Engineer: The target is a CRM domain-containing protein: MLSREKKSLRQIAHHLDSVILVGDQGVTSGVELETERALKDHELIKVKISISDREARDLAAHALAATCHAEIVQRIGRVFVFYRENPKANPKLSNVKRFA

The starting binder is an antibody Fv: VH: QVQLVQSGGEVKKPGASVKVSCKASGYTFTNFNISWVRQAPGQGLEWMGWINPNNGNTNYEQKFQGRVTMTTDTSTGTAYMELRSLTSDDTAVYYCARDYKVLKNTILYFGMGVWGQGTTVTVSS VL: DIQLTQSPDSLAVSLGERATINCKSSQSLLSEKFNKNFLAWYQQKPGQPPKLLIYWADIRFSGVPDRFSGSGSGTDFTLTISSLQAEDVAVYYCQQLYSSSYTFGGGTKVDIK

Here is the predicted structure of the unmutated complex.
């Protein structure tokens, strides 16, 4: 993904609330399923990872993104912005389409 | 601060055993595997195996099967590696390292991000 | 077993110049399920434990300077130090984590010319 595309996505993401929470148990199957559904519907989401160990937090973010075939376009502290394009996404649910 | 602090160096005779400890701090001990890696003088790195502190499962490199035992004490956050039937070829620095493994349906191998300081084991007659 | 061959065995590079280290695997390290190569790079200075630099072939580990980068896929991988600094004198190792038996490369020693 080009840097210009990431900048556009970051500006949209600024206005979003976190919709996925990853706790101390890390990337569970429940978190994976919730993240998959959120990406399918919204394409661009915020994931908050409350693991206190910074290195473990970063690894969990990359693990979740890889499992869901998403790209991490921004990181602010414990919040990670995930993106996965869905051409068939409902325009009323897609954060990329409804805030464009 | 995430740390792994190992026990002190040891001198052993051939045929003896050695048990090296690795005290973890600064993180939830059961969330990560512990790998053991050794390095003979002037040589490269050799992976020996890992242990999952959450369930006690181990995976040993074939070369060490039957000679190595890896254990943990979750109440103290300490990993142990015992190597039996020592020979001079076992003279090395032994490292413990934190190895990240995501639970359940996601097993992704990242490498070893936190290492102990090393324990020198010298096997001489 | 997966064999890793590093080249060169040693390398001398002037300060501020680029250092390039290669690692070749006897079989593919690409997980098609995750589209990630399970290869890591480590730096080891004399008398110190190894330090993780790169994981999944191209992702910098936390706290690693930007001058370190990894590339490659499948069987051929490269570690690049874009502008060598005095503190980068070390031995560098690749490691595969694709199989259940983790294998290290033989190492590449980097010195200042």
């Amino acid at each position: 993904m080009l840097s210009r595309e990431k900048k556009s996505l970051r500006q949209i993401a600024h206005h979003l609330d976190s919709v996925i929470l990853v706790g101390d148990q890390g990337v569970t199957s429940g978190v994976e399923l919730e993240t998959e559904r959120a990406l399918k519907d919204h394409e661009l989401i915020k994931v908050k990872i409350s693991i206190s160990d910074r290195e473990a937090r970063d690894l969990a973010a990359h693990a979740l993104a890889a499992t869901c075939h998403a790209e991490i376009v921004q990181r602010i502290g414990r919040v990670f912005v995930f993106y996965r394009e869905n051409p068939k996404a409902n325009p009323k649910l897609s954060n990329v389409k409804r805030f464009a | 601060q995430v740390q792994l602090v190992q026990s002190g160096g040891e001198v052993k005779k051939p045929g003896a055993s050695v048990k090296v400890s690795c005290k973890a701090s600064g993180y939830t001990f059961t969330n990560f595997n512990i790998s053991w890696v050794r390095q003979a003088p002037g040589q490269g790195l050799e992976w020996m195996g890992w242990i999952n502190p959450n369930n006690g499962n181990t995976n040993y490199e074939q070369k060490f099967q039957g000679r190595v035992t890896m254990t943990t004490d979750t109440s103290t956050g300490t990993a142990y590696m015992e190597l039996r039937s020592l020979t001079s070829d076992d003279t090395a620095v032994y490292y413990c390292a934190r190895d990240y493994k995501v639970l359940k349906n996601t097993i992704l191998y990242f490498g070893m991000g936190v290492w102990g300081q090393g324990t020198t084991v010298t096997v001489s007659s | 077993d997966i064999q890793l061959t590093q080249s060169p065995d040693s390398l001398a590079v002037s300060l501020g110049e680029r250092a390039t280290i290669n690692c070749k695997s006897s079989q593919s390290l690409l997980s098609e399920k995750f589209n990630k190569n399970f290869l890591a790079w480590y730096q080891q200075k004399p008398g110190q434990p190894p330090k993780l630099l790169i994981y999944w072939a191209d992702i910098r580990f936390s706290g690693v300077p930007d001058r370190f980068s990894g590339s490659g896929s499948g069987t051929d991988f490269t570690l690049t130090i874009s502008s060598l600094q005095a503190e980068d004198v070390a031995v560098y190792y690749c490691q595969q984590l694709y199989s259940s038996s983790y294998t290290f490369g033989g190492g590449t020693k980097v010195d200042i010319k």

Where do they meet?

Analyst: On a largely helical surface. Numbering runs sequentially along each chain; HC and LC mark the antibody's heavy and light chains, and unprefixed residues are the target's. HC Y100, HC L108, HC F110, LC Y55 and LC W56 cover a patch formed by A56, L59, H62, A63 and A66. HC R98 pairs with acidic D53 and E55, while the HC CDR3 loop also reaches V27 and E32. All structures and binding changes here are computed predictions, not measurements.

Engineer: Might a candidate with N to G at HC position 105 and I to L at LC position 59 bind more poorly?

Analyst: No, predicted binding is similar, so the starting sequence remains the working design. HC position 105 still only grazes the target, and LC L59 rests on H62 as isoleucine did. HC V102 and LC K36 lose their packing at no evident net cost.

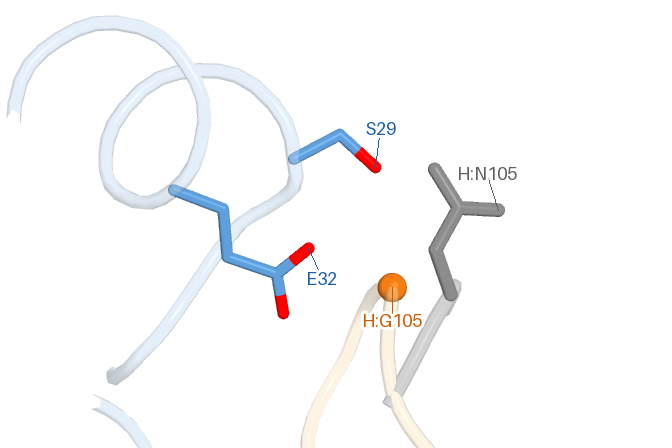
N to G at HC position 105, with the old side chain gray, the new residue orange, and target S29 and E32 blue. In every panel, a dashed line is a polar contact in that particular model; some don't hold up in repeat predictions, and the text doesn't count them.

Engineer: Would V to F at HC position 114 make binding weaker or stronger?

Analyst: Weaker, the prediction says. Valine only brushes E55. A bulky ring may not fit there, but the candidate has no reliable pose to confirm that.

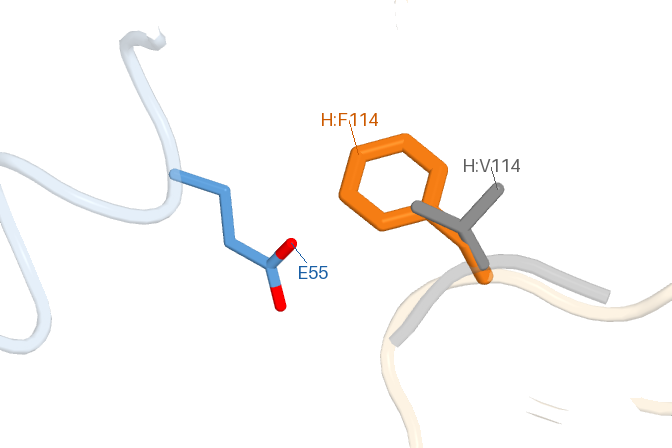
V to F at HC position 114, with target E55.

Engineer: Does K to I at LC position 33 make a better or worse binder?

Analyst: A far worse one, as modelled. Lysine makes only marginal contact with H69, and the candidate cannot be placed confidently, so the contacts leave this unexplained.

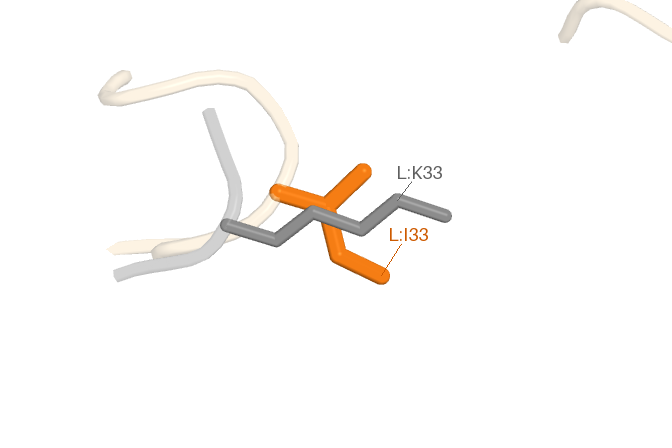
K to I at LC position 33, overlaid on the earlier design's pose.

Engineer: Would you expect L to N at HC position 103 to help engagement?

Analyst: Yes, it is predicted to help, and this becomes the working design. Leucine skimmed Q25 and V27, whereas asparagine hydrogen-bonds to the V27 backbone and E32. A small amide seems better suited to these polar groups than a hydrocarbon. HC N105 also gains a hydrogen bond to S29, and HC Y100 reaches A60.

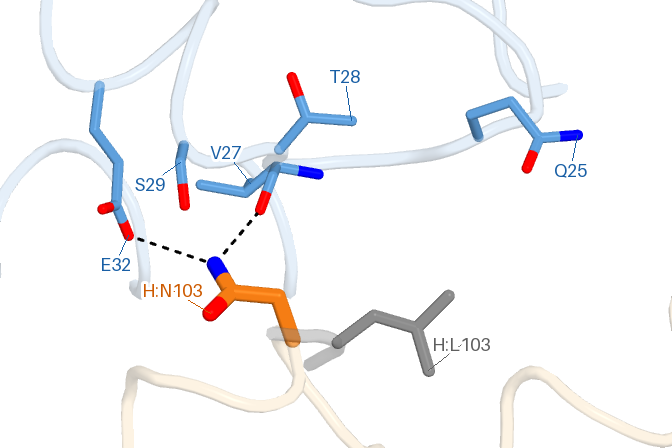
L to N at HC position 103, with target Q25, V27, S29 and E32.

Engineer: Would V to S at HC position 102, with Y to F at LC position 55, outcompete the working design?

Analyst: Plausibly yes, by the prediction, and both replacements carry forward. Serine gives up valine's packing against V27 and A63. LC F55 keeps L59 and lies against H62, where tyrosine made a hydrogen bond. HC F110 gains H62, while HC Y100 loses A60. Ring packing may suit H62, but neither replacement can be credited alone.

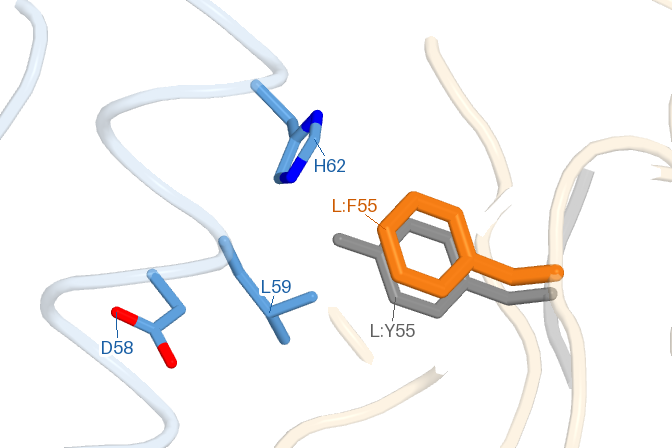
Y to F at LC position 55, with target D58, L59 and H62.

Engineer: Is a candidate with L to M at HC position 108 and F to Y at LC position 55 a weaker or stronger partner?

Analyst: Much weaker, it appears from the modelling. Methionine keeps A63 but loses A66. Tyrosine regains its hydrogen bond to H62, while HC F110 loses H62 and HC N105 loses S29. An added hydrogen bond evidently guarantees nothing, though either replacement could be responsible.

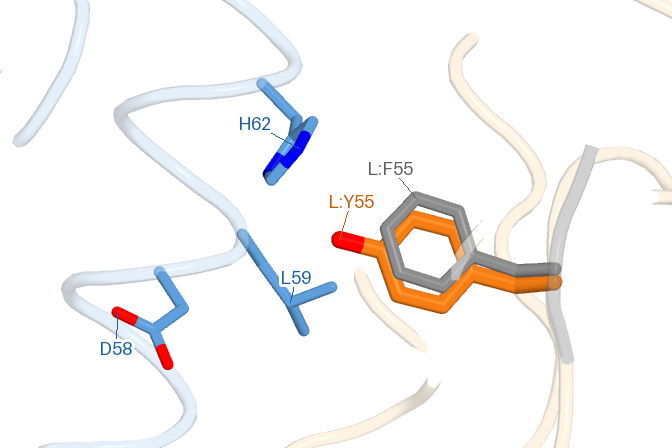
F to Y at LC position 55, with target D58, L59 and H62.

Engineer: Might R to P at HC position 98 give poorer binding?

Analyst: Yes, far poorer binding is expected, and no dependable pose emerges. Proline cannot make arginine's salt bridges to D53 and E55, and it may also distort the base of the loop.

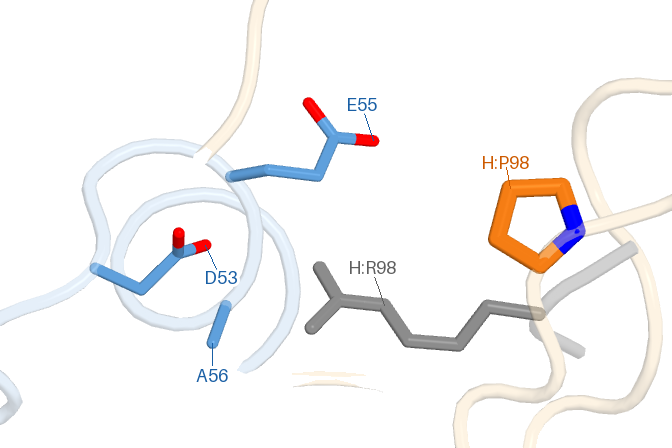
R to P at HC position 98, with target D53, E55 and A56.

Engineer: Would Y to S at HC position 100, plus L to F at HC position 108, weaken or strengthen binding?

Analyst: Weaken it, according to the prediction. Tyrosine covered L59, and leucine covered A63 and A66; neither successor holds a steady contact. HC T106 also loses T67, and HC F110 loses H62. Reduced coverage of the patch is the likely cause.

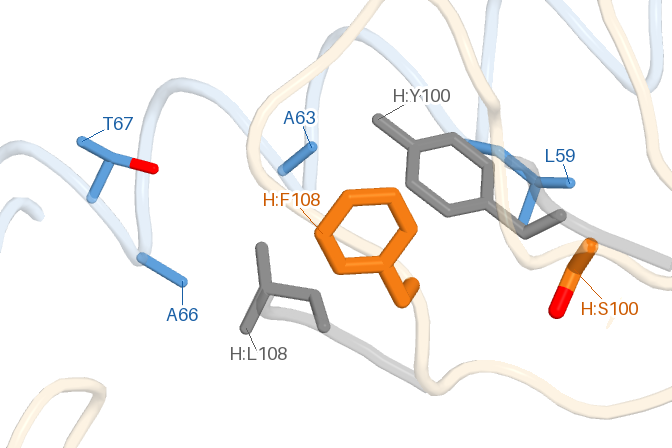
Y to S at HC position 100 and L to F at HC position 108, with target L59, A63, A66 and T67.

Engineer: Do N to G at HC position 103 and L to A at LC position 97 make a better or worse binder?

Analyst: A worse one, as computed. Glycine loses the hydrogen bond to the V27 backbone, and neighbouring contacts with S29 and T67 disappear. LC position 97 has no stable target contact either way, although an indirect effect remains possible.

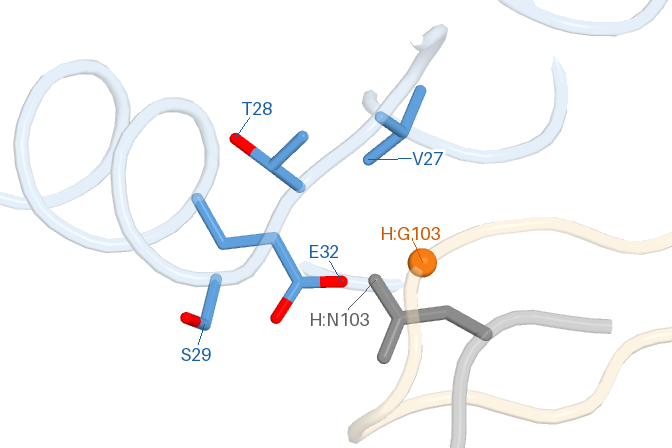
N to G at HC position 103, with target V27, T28, S29 and E32.

Engineer: Would you expect Y to R at HC position 27, with F to W at HC position 110, to help?

Analyst: No, the pair is predicted to hinder engagement severely. Arginine loses tyrosine's faint contact with D53. In a different pose, tryptophan meets A56, L59 and A60, where phenylalanine covered L59, H62 and A63. The larger ring may force that rearrangement, but its effect is not isolated.

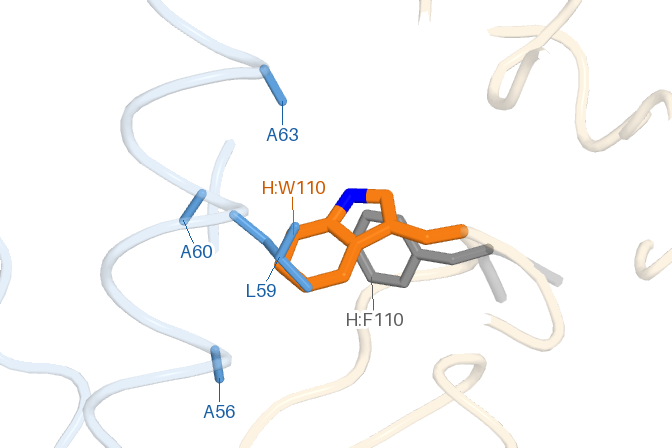
F to W at HC position 110, with target A56, L59, A60 and A63 and the old binder overlaid on the new pose.

Engineer: Would K to S at HC position 104 outcompete the working design?

Analyst: Yes, it is expected to, and it becomes the working design. Lysine had no settled contact, while serine sits against T28 and hydrogen-bonds to E32. A short polar group probably fits this edge better. HC N103 switches its backbone partner from V27 to Q25, and HC N105 loses S29.

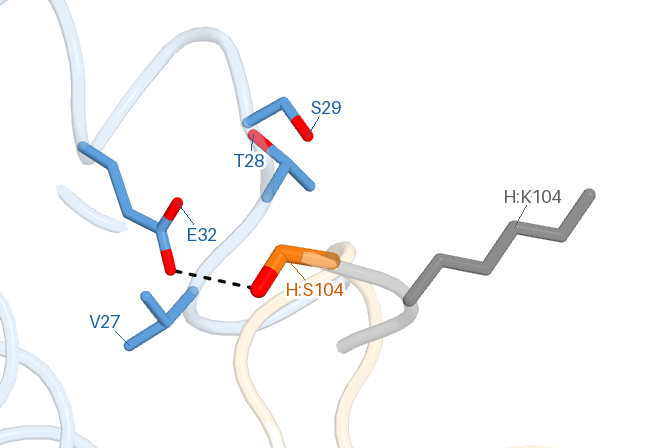
K to S at HC position 104, with target T28 and E32 and the old binder overlaid on the new pose.

Engineer: Do Y to H at HC position 27 and R to K at HC position 98 give a weaker or stronger partner?

Analyst: Weaker, the modelling suggests. Neither new residue holds a contact, so both salt bridges vanish despite the retained charge. The pose shifts: HC Y100 gains a hydrogen bond to E55, but contacts elsewhere with D53, D24 and T28 go. Arginine's reach and forked tip may matter, though the histidine could contribute.

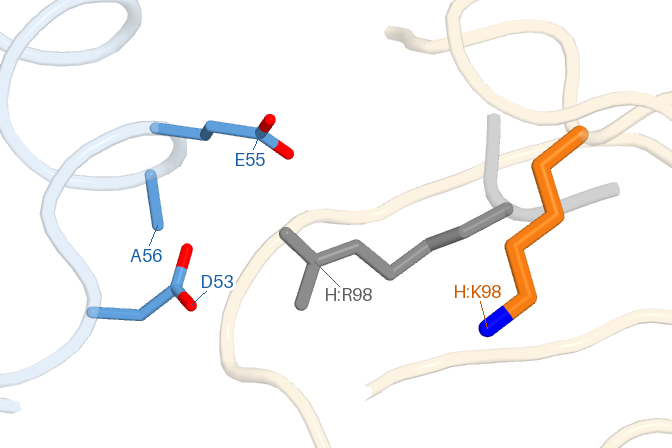
R to K at HC position 98, with target D53, E55 and A56.

Engineer: Might Y to K at HC position 27, alone, bind more poorly?

Analyst: Yes, poorer binding is expected. Only a glancing contact with D53 is lost, which hardly explains it. Tyrosine may support the antibody's own loop structure, which would fit all three candidates altered here.

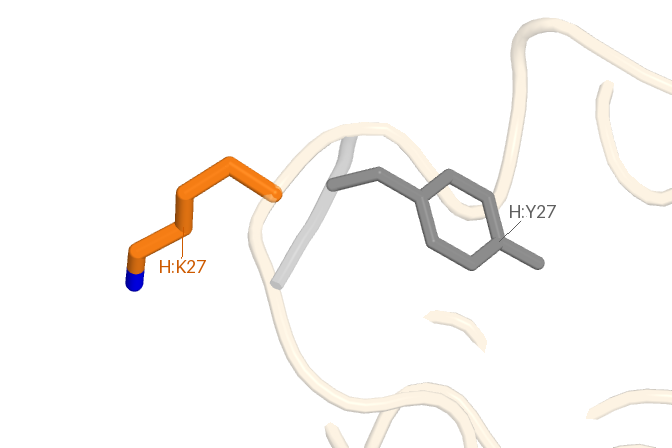
Y to K at HC position 27, with the old binder overlaid on the new pose.

Engineer: Would T to H at HC position 106 make binding weaker or stronger?

Analyst: Probably neither; predicted binding is roughly equal, so threonine stays. Both residues hydrogen-bond to E32 and touch T67, and histidine's extra packing against E32 brings no clear benefit.

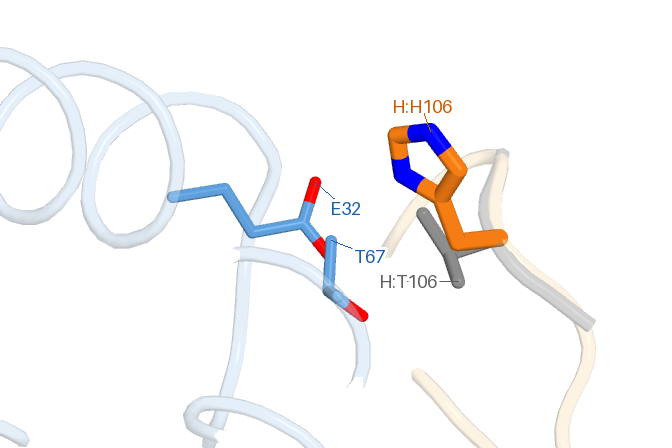
T to H at HC position 106, with target E32 and T67.

Engineer: Does F to K at LC position 55 make a better or worse binder?

Analyst: A far worse one, by prediction. Lysine trades packing against L59 and H62 for salt bridges to E55 and D58. The pose shifts and adds some packing elsewhere, but HC R98 loses E55, HC V2 loses D53 and HC N31 loses D24. New charge pairs apparently cannot make up for the ring and the original alignment.

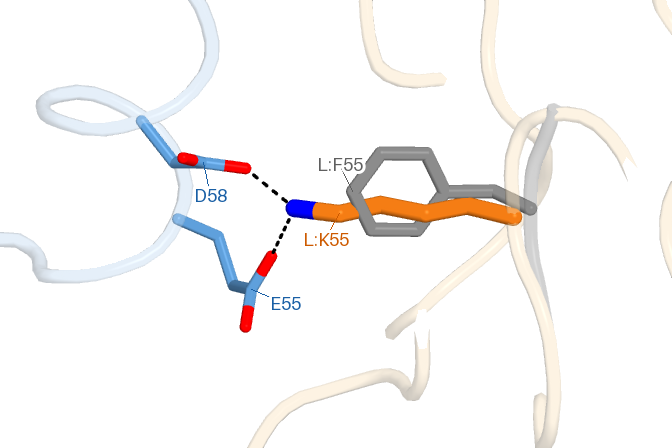
F to K at LC position 55, with target E55 and D58 and the old binder overlaid on the new pose.

Engineer: Would you expect Y to W at HC position 100 to help engagement?

Analyst: No, modelled engagement seems unaffected, and tyrosine stays. Tryptophan keeps L59 and adds A60 and A63, suggesting room for a larger ring but no need for one.

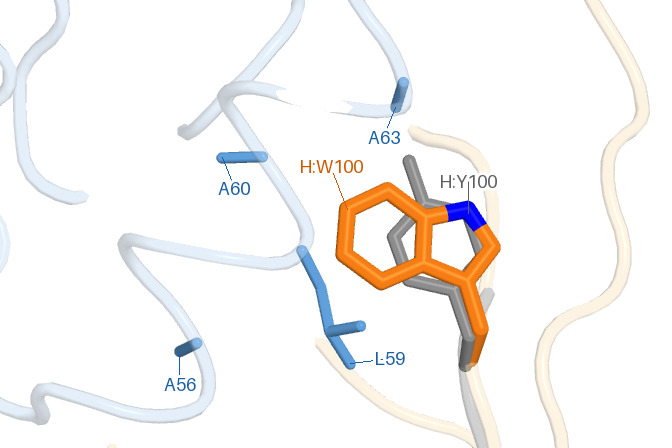
Y to W at HC position 100, with target A56, L59, A60 and A63.

Engineer: Would G to Y at HC position 113, with S to A at LC position 62, outcompete the working design?

Analyst: No, it is predicted to lose by a wide margin. Glycine scarcely met E55, whereas tyrosine presses against E55 and L59 in a different pose. Alanine loses serine's light contacts with R54 and D58. Added bulk may displace the antibody, but the two effects cannot be separated.

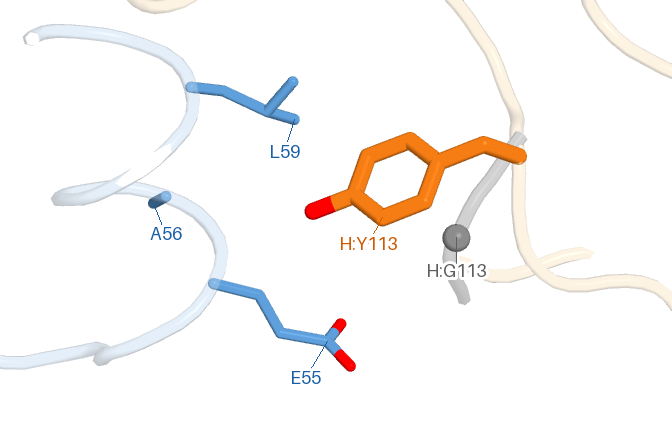
G to Y at HC position 113, with target E55, A56 and L59.

Engineer: Which design is best overall?

Analyst: The current working design: VH: QVQLVQSGGEVKKPGASVKVSCKASGYTFTNFNISWVRQAPGQGLEWMGWINPNNGNTNYEQKFQGRVTMTTDTSTGTAYMELRSLTSDDTAVYYCARDYKSNSNTILYFGMGVWGQGTTVTVSS VL: DIQLTQSPDSLAVSLGERATINCKSSQSLLSEKFNKNFLAWYQQKPGQPPKLLIFWADIRFSGVPDRFSGSGSGTDFTLTISSLQAEDVAVYYCQQLYSSSYTFGGGTKVDIK

It carries V to S at HC position 102, L to N at HC position 103, K to S at HC position 104 and Y to F at LC position 55. Its predicted binding is far better than the start's, with a confidently modelled interface.

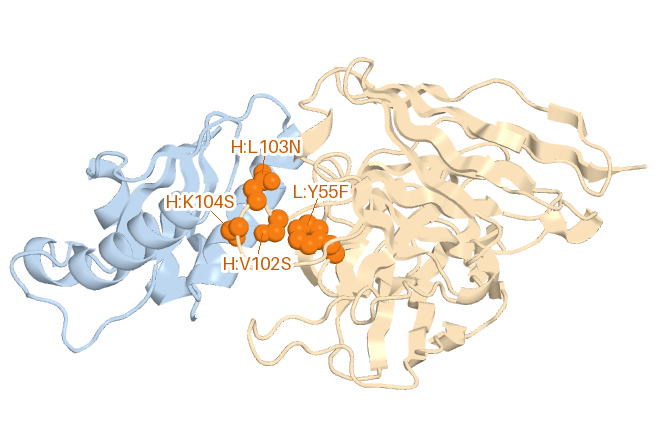
The whole final complex, with the target pale blue, the binder pale orange and side chains differing from the start as orange spheres.

Engineer: What does this target want from a binder?

Analyst: The predictions favor nonpolar cover over L59, H62, A63 and A66, supplied by HC L108, HC F110, LC F55, LC W56 and either tyrosine or tryptophan at HC position 100. They favor HC R98 against D53 and E55, and small hydrogen-bonding residues, HC N103 and HC S104, along the edge from Q25 to E32. Threonine or histidine serves at HC position 106.

They also favor keeping HC Y27 and LC K33 despite their sparse contacts. They disfavor lysine at LC position 55 and added bulk at HC position 114, and possibly at HC positions 110 and 113. Candidates that move the pose fare worse in these predictions, even when they add contacts.